# Varying a nanobody against a nitrite reductase small subunit

The target was the nitrite reductase (NADH) small subunit from Mycobacteriales, or possibly one domain of it.

Target sequence: MTVIDSHTSVPNDLSRDWTPACTLDALIPGRGVAVLLRGGTQAALFLLDDGRLFAVGNIDPYGRAAVMSRGLVGDRGGEPTVASPLLKQVFSLVDGRCLDDAEVSLGSFEVATVEGVVLVRGGST

Starting nanobody, numbered sequentially rather than by an antibody scheme: QLQLVESGGGLVQAGGSMRLSCAASRNILLYEMGWHRQAPGKQRELVAKILVSLTDYADSVKGRFTISRDNTKNTVYLQMNSLKVEDTAVYYCAALNLQGEIYYWGQGTQVTVSS

Modelled complex:
């Protein structure tokens, strides 16, 4: 988790980097929610049964639809995954890569919990 | 509609302290809140902002001002210490909507620092 130091002179605008998504207790383990990030990018945010949080792109690159938040959470070899509800391709929740096609990725976004609020960091590197 | 009402302003001697309050008309937990100020003849400038407990400050007030919030009271505070004459301004409470596009503003409270 990244904590932004209050003594830093205006870094890349705090309000533009982090989107407050919801309270943690509003999430259902094993389920995703769609989050519209500041700047217009849509993420899919997941809480796992073990308490870990992940955010990946919500656009299924094969179906080109904003559906990944409704995907099926799973596990492949210990790595948490989500399968597309449309075309069943499987993606890593850690970094967004498609497990069966190295050329395809959802992308991933940093997630933090601050005082019970889940924040998702937008923007690209 | 989110409404914001500032209080706590007034006259204070240089080197003194003052606390401003901003009462919100509804839950502000997921809002980015801030204090801005406008001195006579100057443009309104950001003083401090807070998102949950993440804070940021203008360079001119770092180490002297502290922004905080009490979500049970839907209230944001600005503790101002070591006040200088240059801090004289109307102070406005502000909220940024969830999409980061629109500011909601209070009507302002005057802070006057005398030498």
């Amino acid at each position: 988790m990244t904590v932004i130091d209050s003594h830093t002179s205006v870094p890349n605008d705090l309000s533009r980097d982090w989107t407050p998504a919801c309270t943690l207790d509003a999430l259902i383990p094993g389920r995703g929610v769609a989050v519209l990030l500041r700047g217009g990018t849509q993420a899919a945010l997941f809480l796992l049964d073990d308490g870990r949080l992940f955010a990946v792109g919500n656009i299924d690159p094969y179906g080109r639809a904003a559906v990944m938040s409704r995907g099926l959470v799973g596990d492949r070899g210990g790595e948490p995954t989500v399968a597309s509800p449309l075309l069943k391709q499987v993606f890593s929740l850690v970094d967004g890569r498609c497990l069966d096609d190295a050329e395809v990725s959802l992308g991933s976004f940093e997630v933090a919990t601050v005082e019970g609020v889940v924040l998702v960091r937008g923007g690209s590197t | 509609q989110l409404q914001l009402v500032e209080s706590g302003g007034g006259l204070v001697q240089a080197g003194g302290s003052m606390r401003l309050s901003c009462a919100a008309s509804r839950n502000i937990l997921l809002y980015e809140m801030g204090w801005h100020r406008q001195a006579p003849g100057k443009q309104r400038e950001l003083v401090a902002k807070i998102l949950v407990s993440l804070t940021d400050y203008a360079d001119s007030v770092k180490g002297r001002f502290t922004i905080s919030r009490d979500n049970t009271k839907n209230t944001v505070y600005l503790q101002m210490n070591s006040l200088k004459v240059e801090d004289t301004a109307v102070y406005y409470c502000a909220a940024l909507n969830l999409q980061g596009e629109i500011y909601y503003w209070g009507q302002g409270t005057q802070v006057t620092v005398s030498s």

Every structure and outcome here was computed, and none was measured in an experiment.

## 1. L29->Y and S53->P

In our computational screen, L29->Y with S53->P was predicted to weaken binding greatly. In the starting nanobody, L29 in CDR1 rested against target V117, and S53 in CDR2 against target E115. The mutant could not be placed reliably. Tyrosine's bulk or proline's backbone constraint may have spoiled the fit. The starting design remained the incumbent, the best so far.

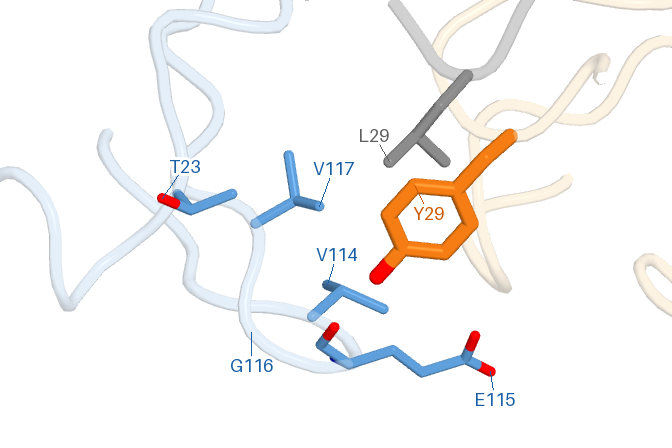
L29->Y near target T23, V114 and V117, with the old side chain gray, the new one orange and target residues blue. Here and below, any dashes link polar atoms that lie close in one sampled model; the discussion ignores those that don't recur across predictions.

## 2. L29->Q and V52->R

Predicted binding after L29->Q and V52->R was far worse than the incumbent's. Binder L29 had touched target V117, while V52 in CDR2 lay against target V114 and V117. No dependable pose emerged, plausibly because polar and charged groups are costly to bury against valines.

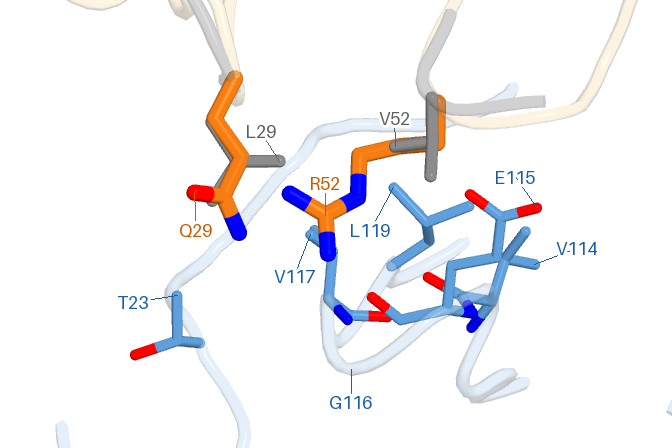
V52->R and L29->Q, laid onto the earlier pose, near target V114, V117 and L119.

## 3. L98->F and G100->L

Modeling suggested that, upon L98->F and G100->L in CDR3, the binder gained affinity. Binder L98 had made a backbone hydrogen bond to target R38; in a shifted pose, F98 packed against target T19, P20 and R38. Binder G100 had grazed R38, and L100 found no lasting partner. A flat ring suits proline and arginine surfaces, though neither mutation was tested alone. Both were carried forward.

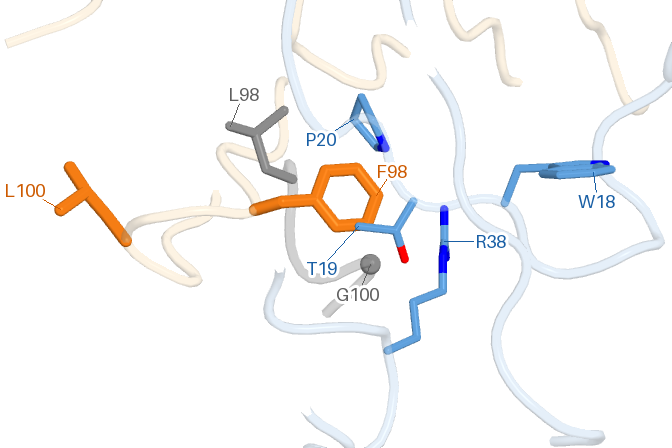
L98->F and G100->L beside target W18, T19, P20 and R38.

## 4. F98->L and Q99->R

What F98->L and Q99->R produced was weaker predicted binding. The pose moved, and binder L98 reached target P20 and R38 but not T19. Binder Q99 had lacked a stable contact, and arginine there only brushed target L36, perhaps too little to repay the loss of the ring. The incumbent stayed.

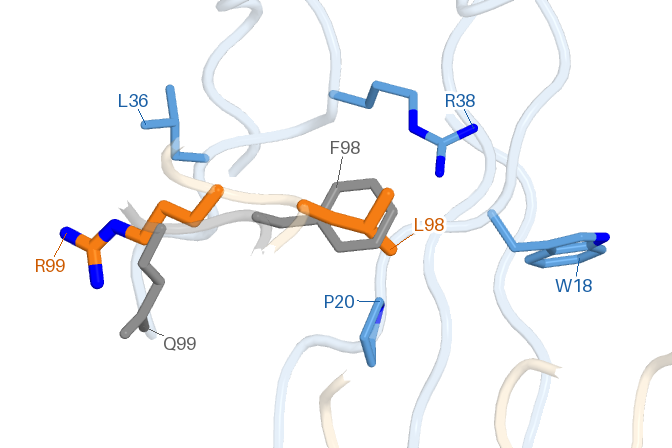
F98->L and Q99->R near target P20, L36 and R38, with the old binder laid onto the new pose.

## 5. E32->D and V52->E

The screen predicted that E32->D with V52->E would sharply weaken binding. E32 in CDR1 had formed a salt bridge with target R38, and binder V52 had nestled against target V114, E115 and V117. The mutant's placement was uncertain. Aspartate preserved the charge at 32, whereas glutamate at 52 introduced an acid beside two valines and another acid, making it the likelier cause.

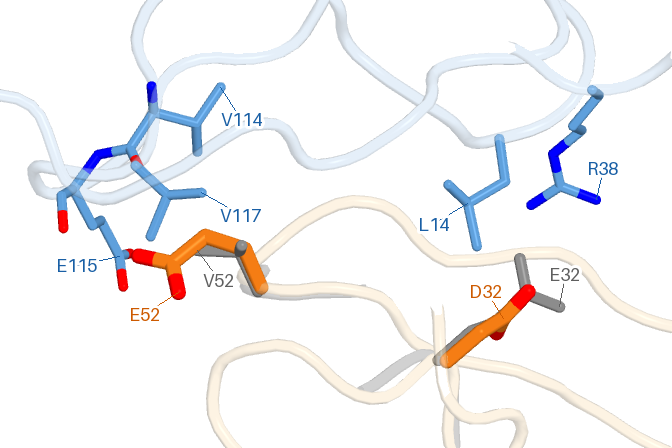
V52->E and E32->D, laid onto the earlier pose, with target R38, V114, E115 and V117.

## 6. Y31->L and Y103->D

After Y31->L and Y103->D, computed binding was better than the incumbent's. Neither position 31 in CDR1 nor 103 in CDR3 touched the target consistently, before or after. Binder Q99 gained a hydrogen bond to the backbone of target L36, hinting at an indirect effect on loop shape, but the mutated residues' own contacts offered no explanation. This design became the incumbent.

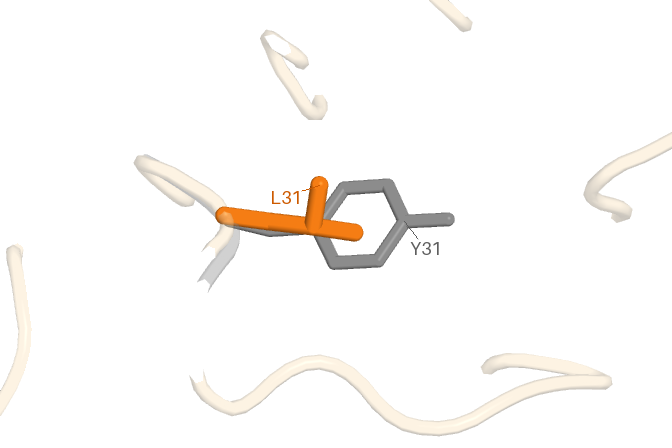
Y31->L, with no target residue close enough to be drawn.

## 7. L51->E and D56->Y

Modeling suggested that, upon L51->E and D56->Y in CDR2, the binder lost much of its affinity. Binder L51 had sat against target P20 and L119, and binder D56 against target L14. No trustworthy pose was found. Burying a carboxylate between nonpolar residues is unfavorable, although the bulky tyrosine may also have contributed.

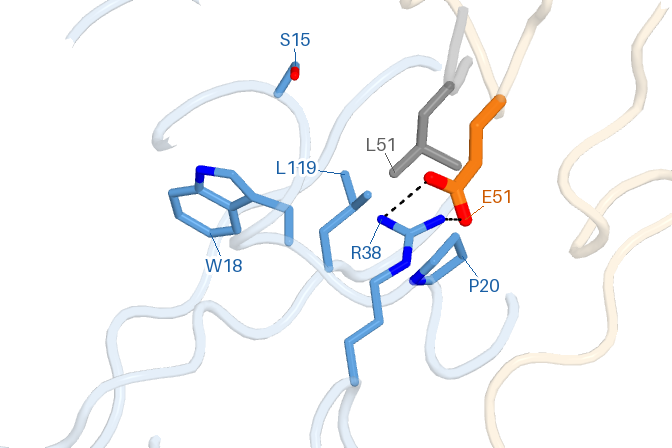
L51->E near target W18, P20 and L119.

## 8. K49->S

What K49->S produced was tighter predicted binding. This CDR2 lysine had only skimmed target S15, and serine lightly touched both S15 and R16. Elsewhere, binder L46 met target R16, binder L54 traded target L14 for S15, and binder Q99 gained a hydrogen bond to the backbone of target P20. Removing a long, positive side chain near an arginine may have let the surfaces settle together. The mutation was kept.

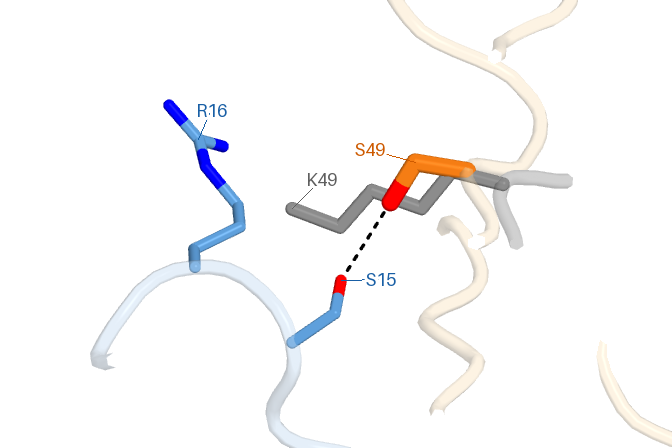
K49->S beside target S15 and R16.

## 9. E32->N

In the screen, E32->N was predicted to weaken binding severely. The salt bridge to target R38 vanished, leaving binder N32 in faint contact with target S15. The pose shifted, and binder Q99 lost its bond to target P20. Because this mutation stood alone, it suggested that a negative charge opposite R38 mattered and that a neutral amide could not substitute.

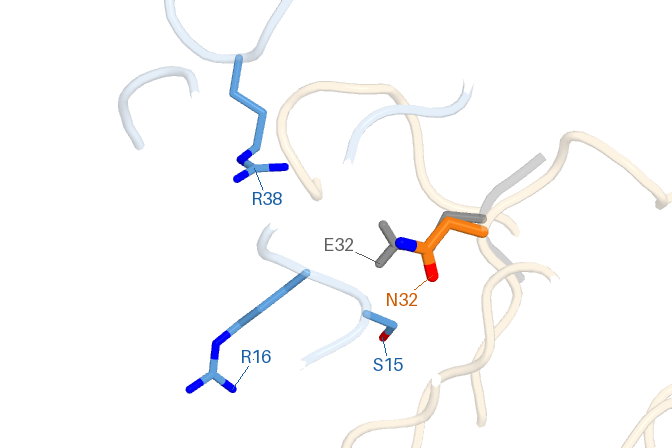
E32->N with target S15, R16 and R38.

## 10. L54->K and E101->R

Modeled binding after L54->K and E101->R was far worse than the incumbent's. L54 in CDR2 had covered target V10, S15 and W18, whereas lysine lay against L14 in an altered pose. Position 101 in CDR3 kept its contact with target L36, but binder L51 lost target W18 and L119. Lysine probably suited this largely nonpolar patch poorly, though the charge reversal at 101 could also have mattered.

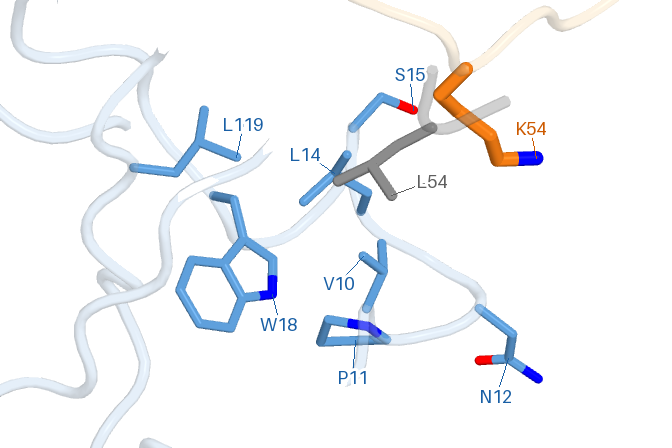
L54->K near target V10, L14, S15 and W18.

## 11. D56->E and F98->L

Upon D56->E and F98->L, the binder lost affinity in the model. Binder D56 had grazed target S15 and R16, and glutamate added only a light touch on L14. Binder L98 retained target T19, P20 and R38, yet the pose moved, separating binder L46 from target R16 and binder L54 from target S15. Either the longer acid or the smaller hydrophobe may have changed how the nanobody sat.

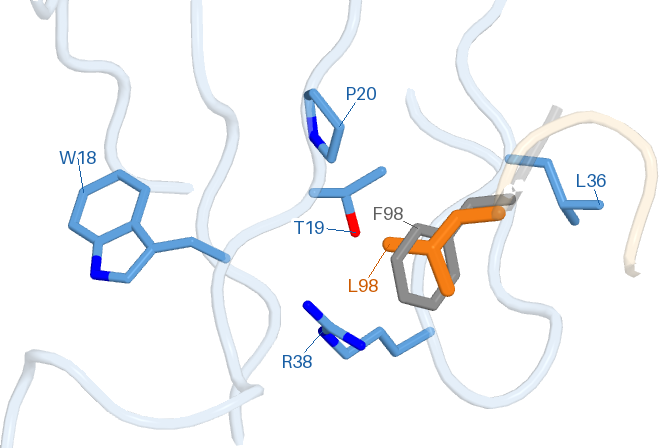
F98->L beside target T19, P20 and R38.

## 12. D56->E and L100->G

Together, D56->E and L100->G produced much weaker predicted binding. Binder position 56 moved from the edge of target S15 and R16 onto L14, and binder G100 brushed target R38. New hydrogen bonds appeared elsewhere, but binder L51 lost target W18 and L119. Although L100 had lacked a steady partner, replacing it with flexible glycine may have loosened CDR3.

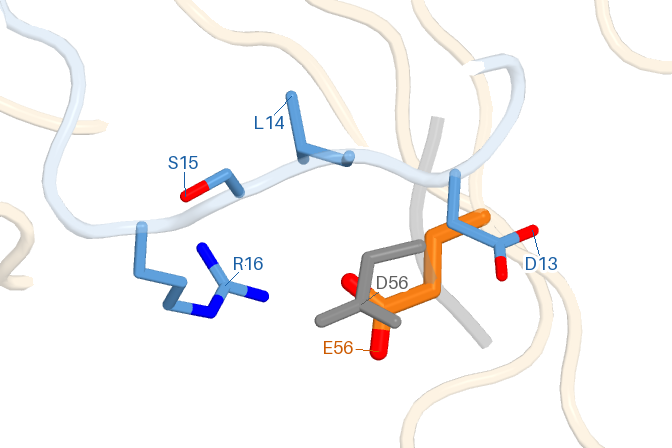
D56->E with target D13, L14, S15 and R16.

## 13. L30->Y and D56->H

Our screen predicted that L30->Y with D56->H would weaken binding. L30 in CDR1 had contacted target C22 and V117; tyrosine kept V117 but exchanged C22 for T23. Binder H56 settled on target L14 instead of near S15 and R16. As the pose shifted, binder L29 lost target V117. Extra bulk at 30 or lost charge at 56 could have been responsible.

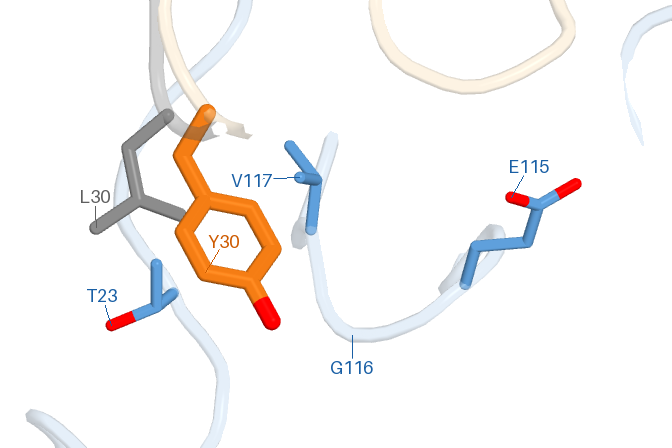
L30->Y near target T23 and V117, with the old binder laid onto the new pose.

## 14. D56->N

Predicted binding after D56->N was worse than the incumbent's. Asparagine skimmed target L14 rather than S15 and R16, while binder L54 lost target S15 and W18. Since asparagine is nearly the same size as aspartate, the result pointed to charge. Attraction to target R16 may have helped position CDR2 even without close contact.

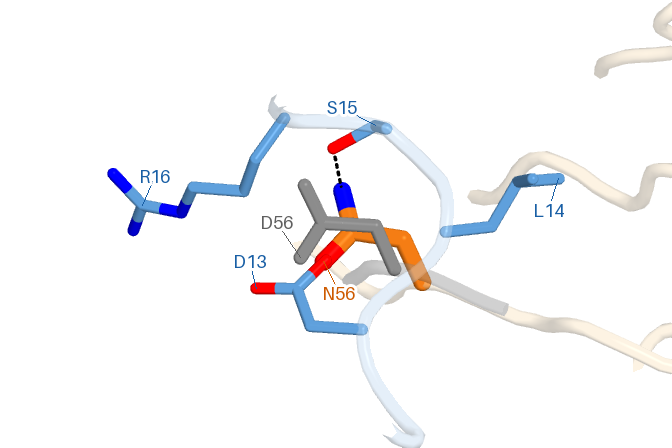
D56->N beside target L14, S15 and R16.

## 15. L29->V and F98->I

Modeling suggested that, upon L29->V and F98->I, the binder roughly retained its affinity. The shorter binder V29 only just reached target V117, while binder I98 preserved packing against target T19, P20 and R38. Binder Q99 gained contacts with target A21 and V35, perhaps offsetting losses elsewhere. An aromatic ring at 98 thus seemed dispensable in this pairing, but the incumbent stayed.

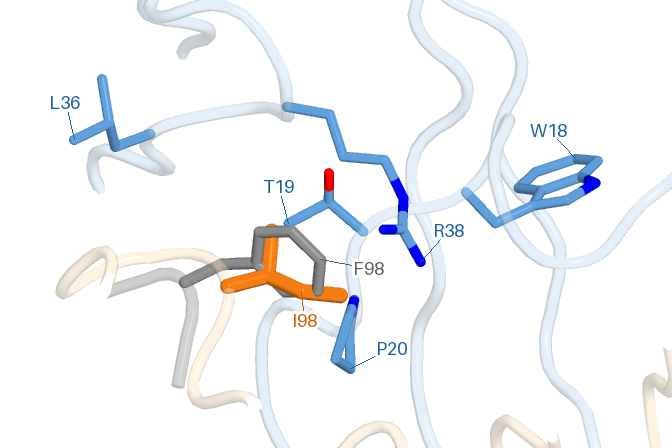
F98->I near target T19, P20 and R38.

## 16. F98->E

What F98->E produced was far weaker computed binding. Glutamate gave up the ring's contacts with target T19, P20 and R38 and found no stable replacement. Binder L51 also lost target W18. Despite the nearby arginine, this site appeared to need nonpolar surface more than an opposite charge.

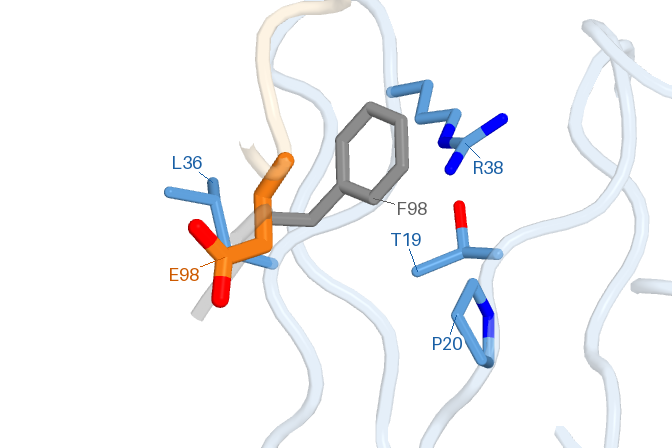
F98->E with target T19, P20, L36 and R38.

## 17. L29->F and F98->Y

In the screen, L29->F with F98->Y was predicted to weaken binding greatly. Binder F29 still met target V117. Binder Y98 kept target T19 and R38 and added a hydrogen bond to R38, but lost P20. These modest changes did not readily explain so large a drop; the hydroxyl at 98 or the ring at 29 may have fitted poorly.

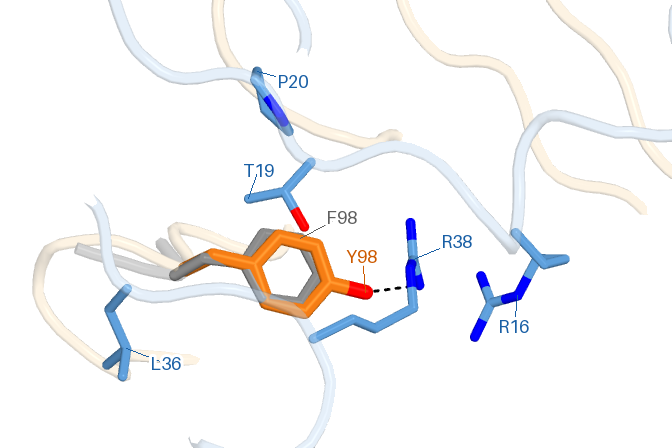
F98->Y beside target T19, P20 and R38.

## 18. D56->R and Q99->M

After D56->R and Q99->M, modeled binding was far worse than the incumbent's. In a shifted pose, binder R56 left target S15 and R16 for L14 and a salt bridge with D13. Binder Q99 had hydrogen-bonded to the backbone of target P20 and L36, whereas methionine, lacking the amide, held no lasting contact. The new salt bridge apparently could not compensate.

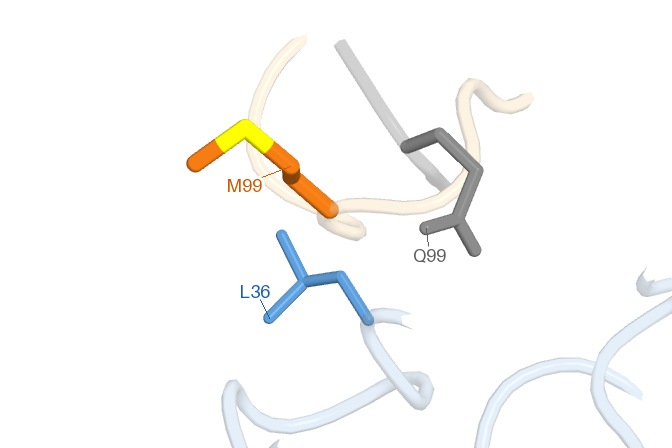
Q99->M near target L36, with the old binder laid onto the new pose.

## 19. E32->D and S53->N

Modeling suggested that, upon E32->D and S53->N, the binder gained affinity. Binder D32 preserved the salt bridge to target R38. Binder N53, like serine, lightly touched target V114 and E115, and also brushed S9. Binder T55 gained a backbone-to-backbone hydrogen bond with target S15, and binder D56 a salt bridge with target R16, although binder L46 lost R16. Either mutation may have reseated CDR2, and both were kept. The tolerance of aspartate here further implicated V52->E in design 5.

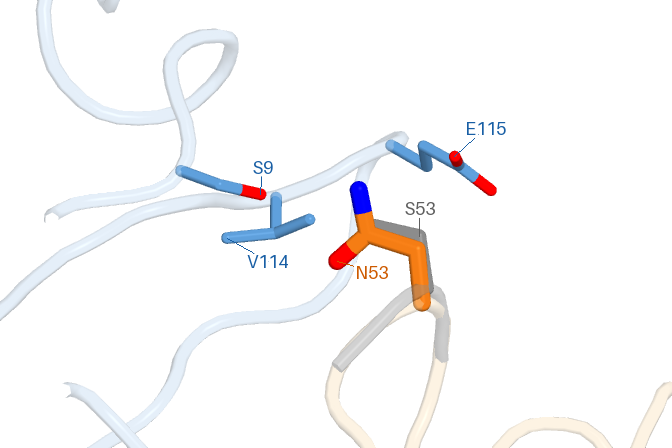
S53->N near target S9, V114 and E115.

## The best design

Design 19 ranked highest, with predicted binding far better than the starting nanobody's. It carried Y31->L, E32->D, K49->S, S53->N, L98->F, G100->L and Y103->D.

Final sequence: QLQLVESGGGLVQAGGSMRLSCAASRNILLLDMGWHRQAPGKQRELVASILVNLTDYADSVKGRFTISRDNTKNTVYLQMNSLKVEDTAVYYCAALNFQLEIDYWGQGTQVTVSS

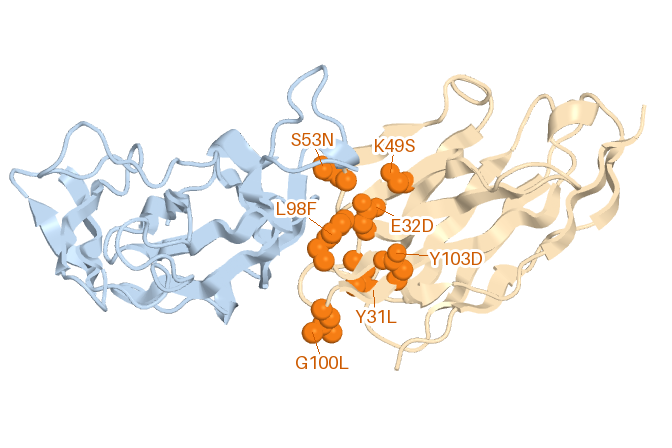
The whole final complex, with the target pale blue, the binder pale orange and side chains that differ from the start as orange spheres.

## What this target wanted from a binder

The predictions favored moderately sized hydrophobic side chains across CDR1 and CDR2. Binder L29, L30 and V52 gathered around target V117, binder L51 covered target W18, P20 and L119, and binder L54 lay on target S15 and W18. In CDR3, position 98 favored phenylalanine against target T19, P20 and R38, with isoleucine comparable in one pairing.

Around that packing, the models preferred an acid at binder 32 facing target R38, aspartate at 56 facing target R16, and serine over lysine at 49, where it ultimately hydrogen-bonded to target S15. Glutamine at binder 99 supplied hydrogen bonds to the target's backbone.

Single mutations argued against neutral amides at binder 32 or 56 and against glutamate at 98. Paired mutations argued, less decisively, against charges at 51, 52 or 54, aromatic rings at 29 or 30, proline at 53 and glycine at 100. An added hydrogen bond or salt bridge was no guarantee of better predicted binding, especially when the hydrophobic packing loosened around it.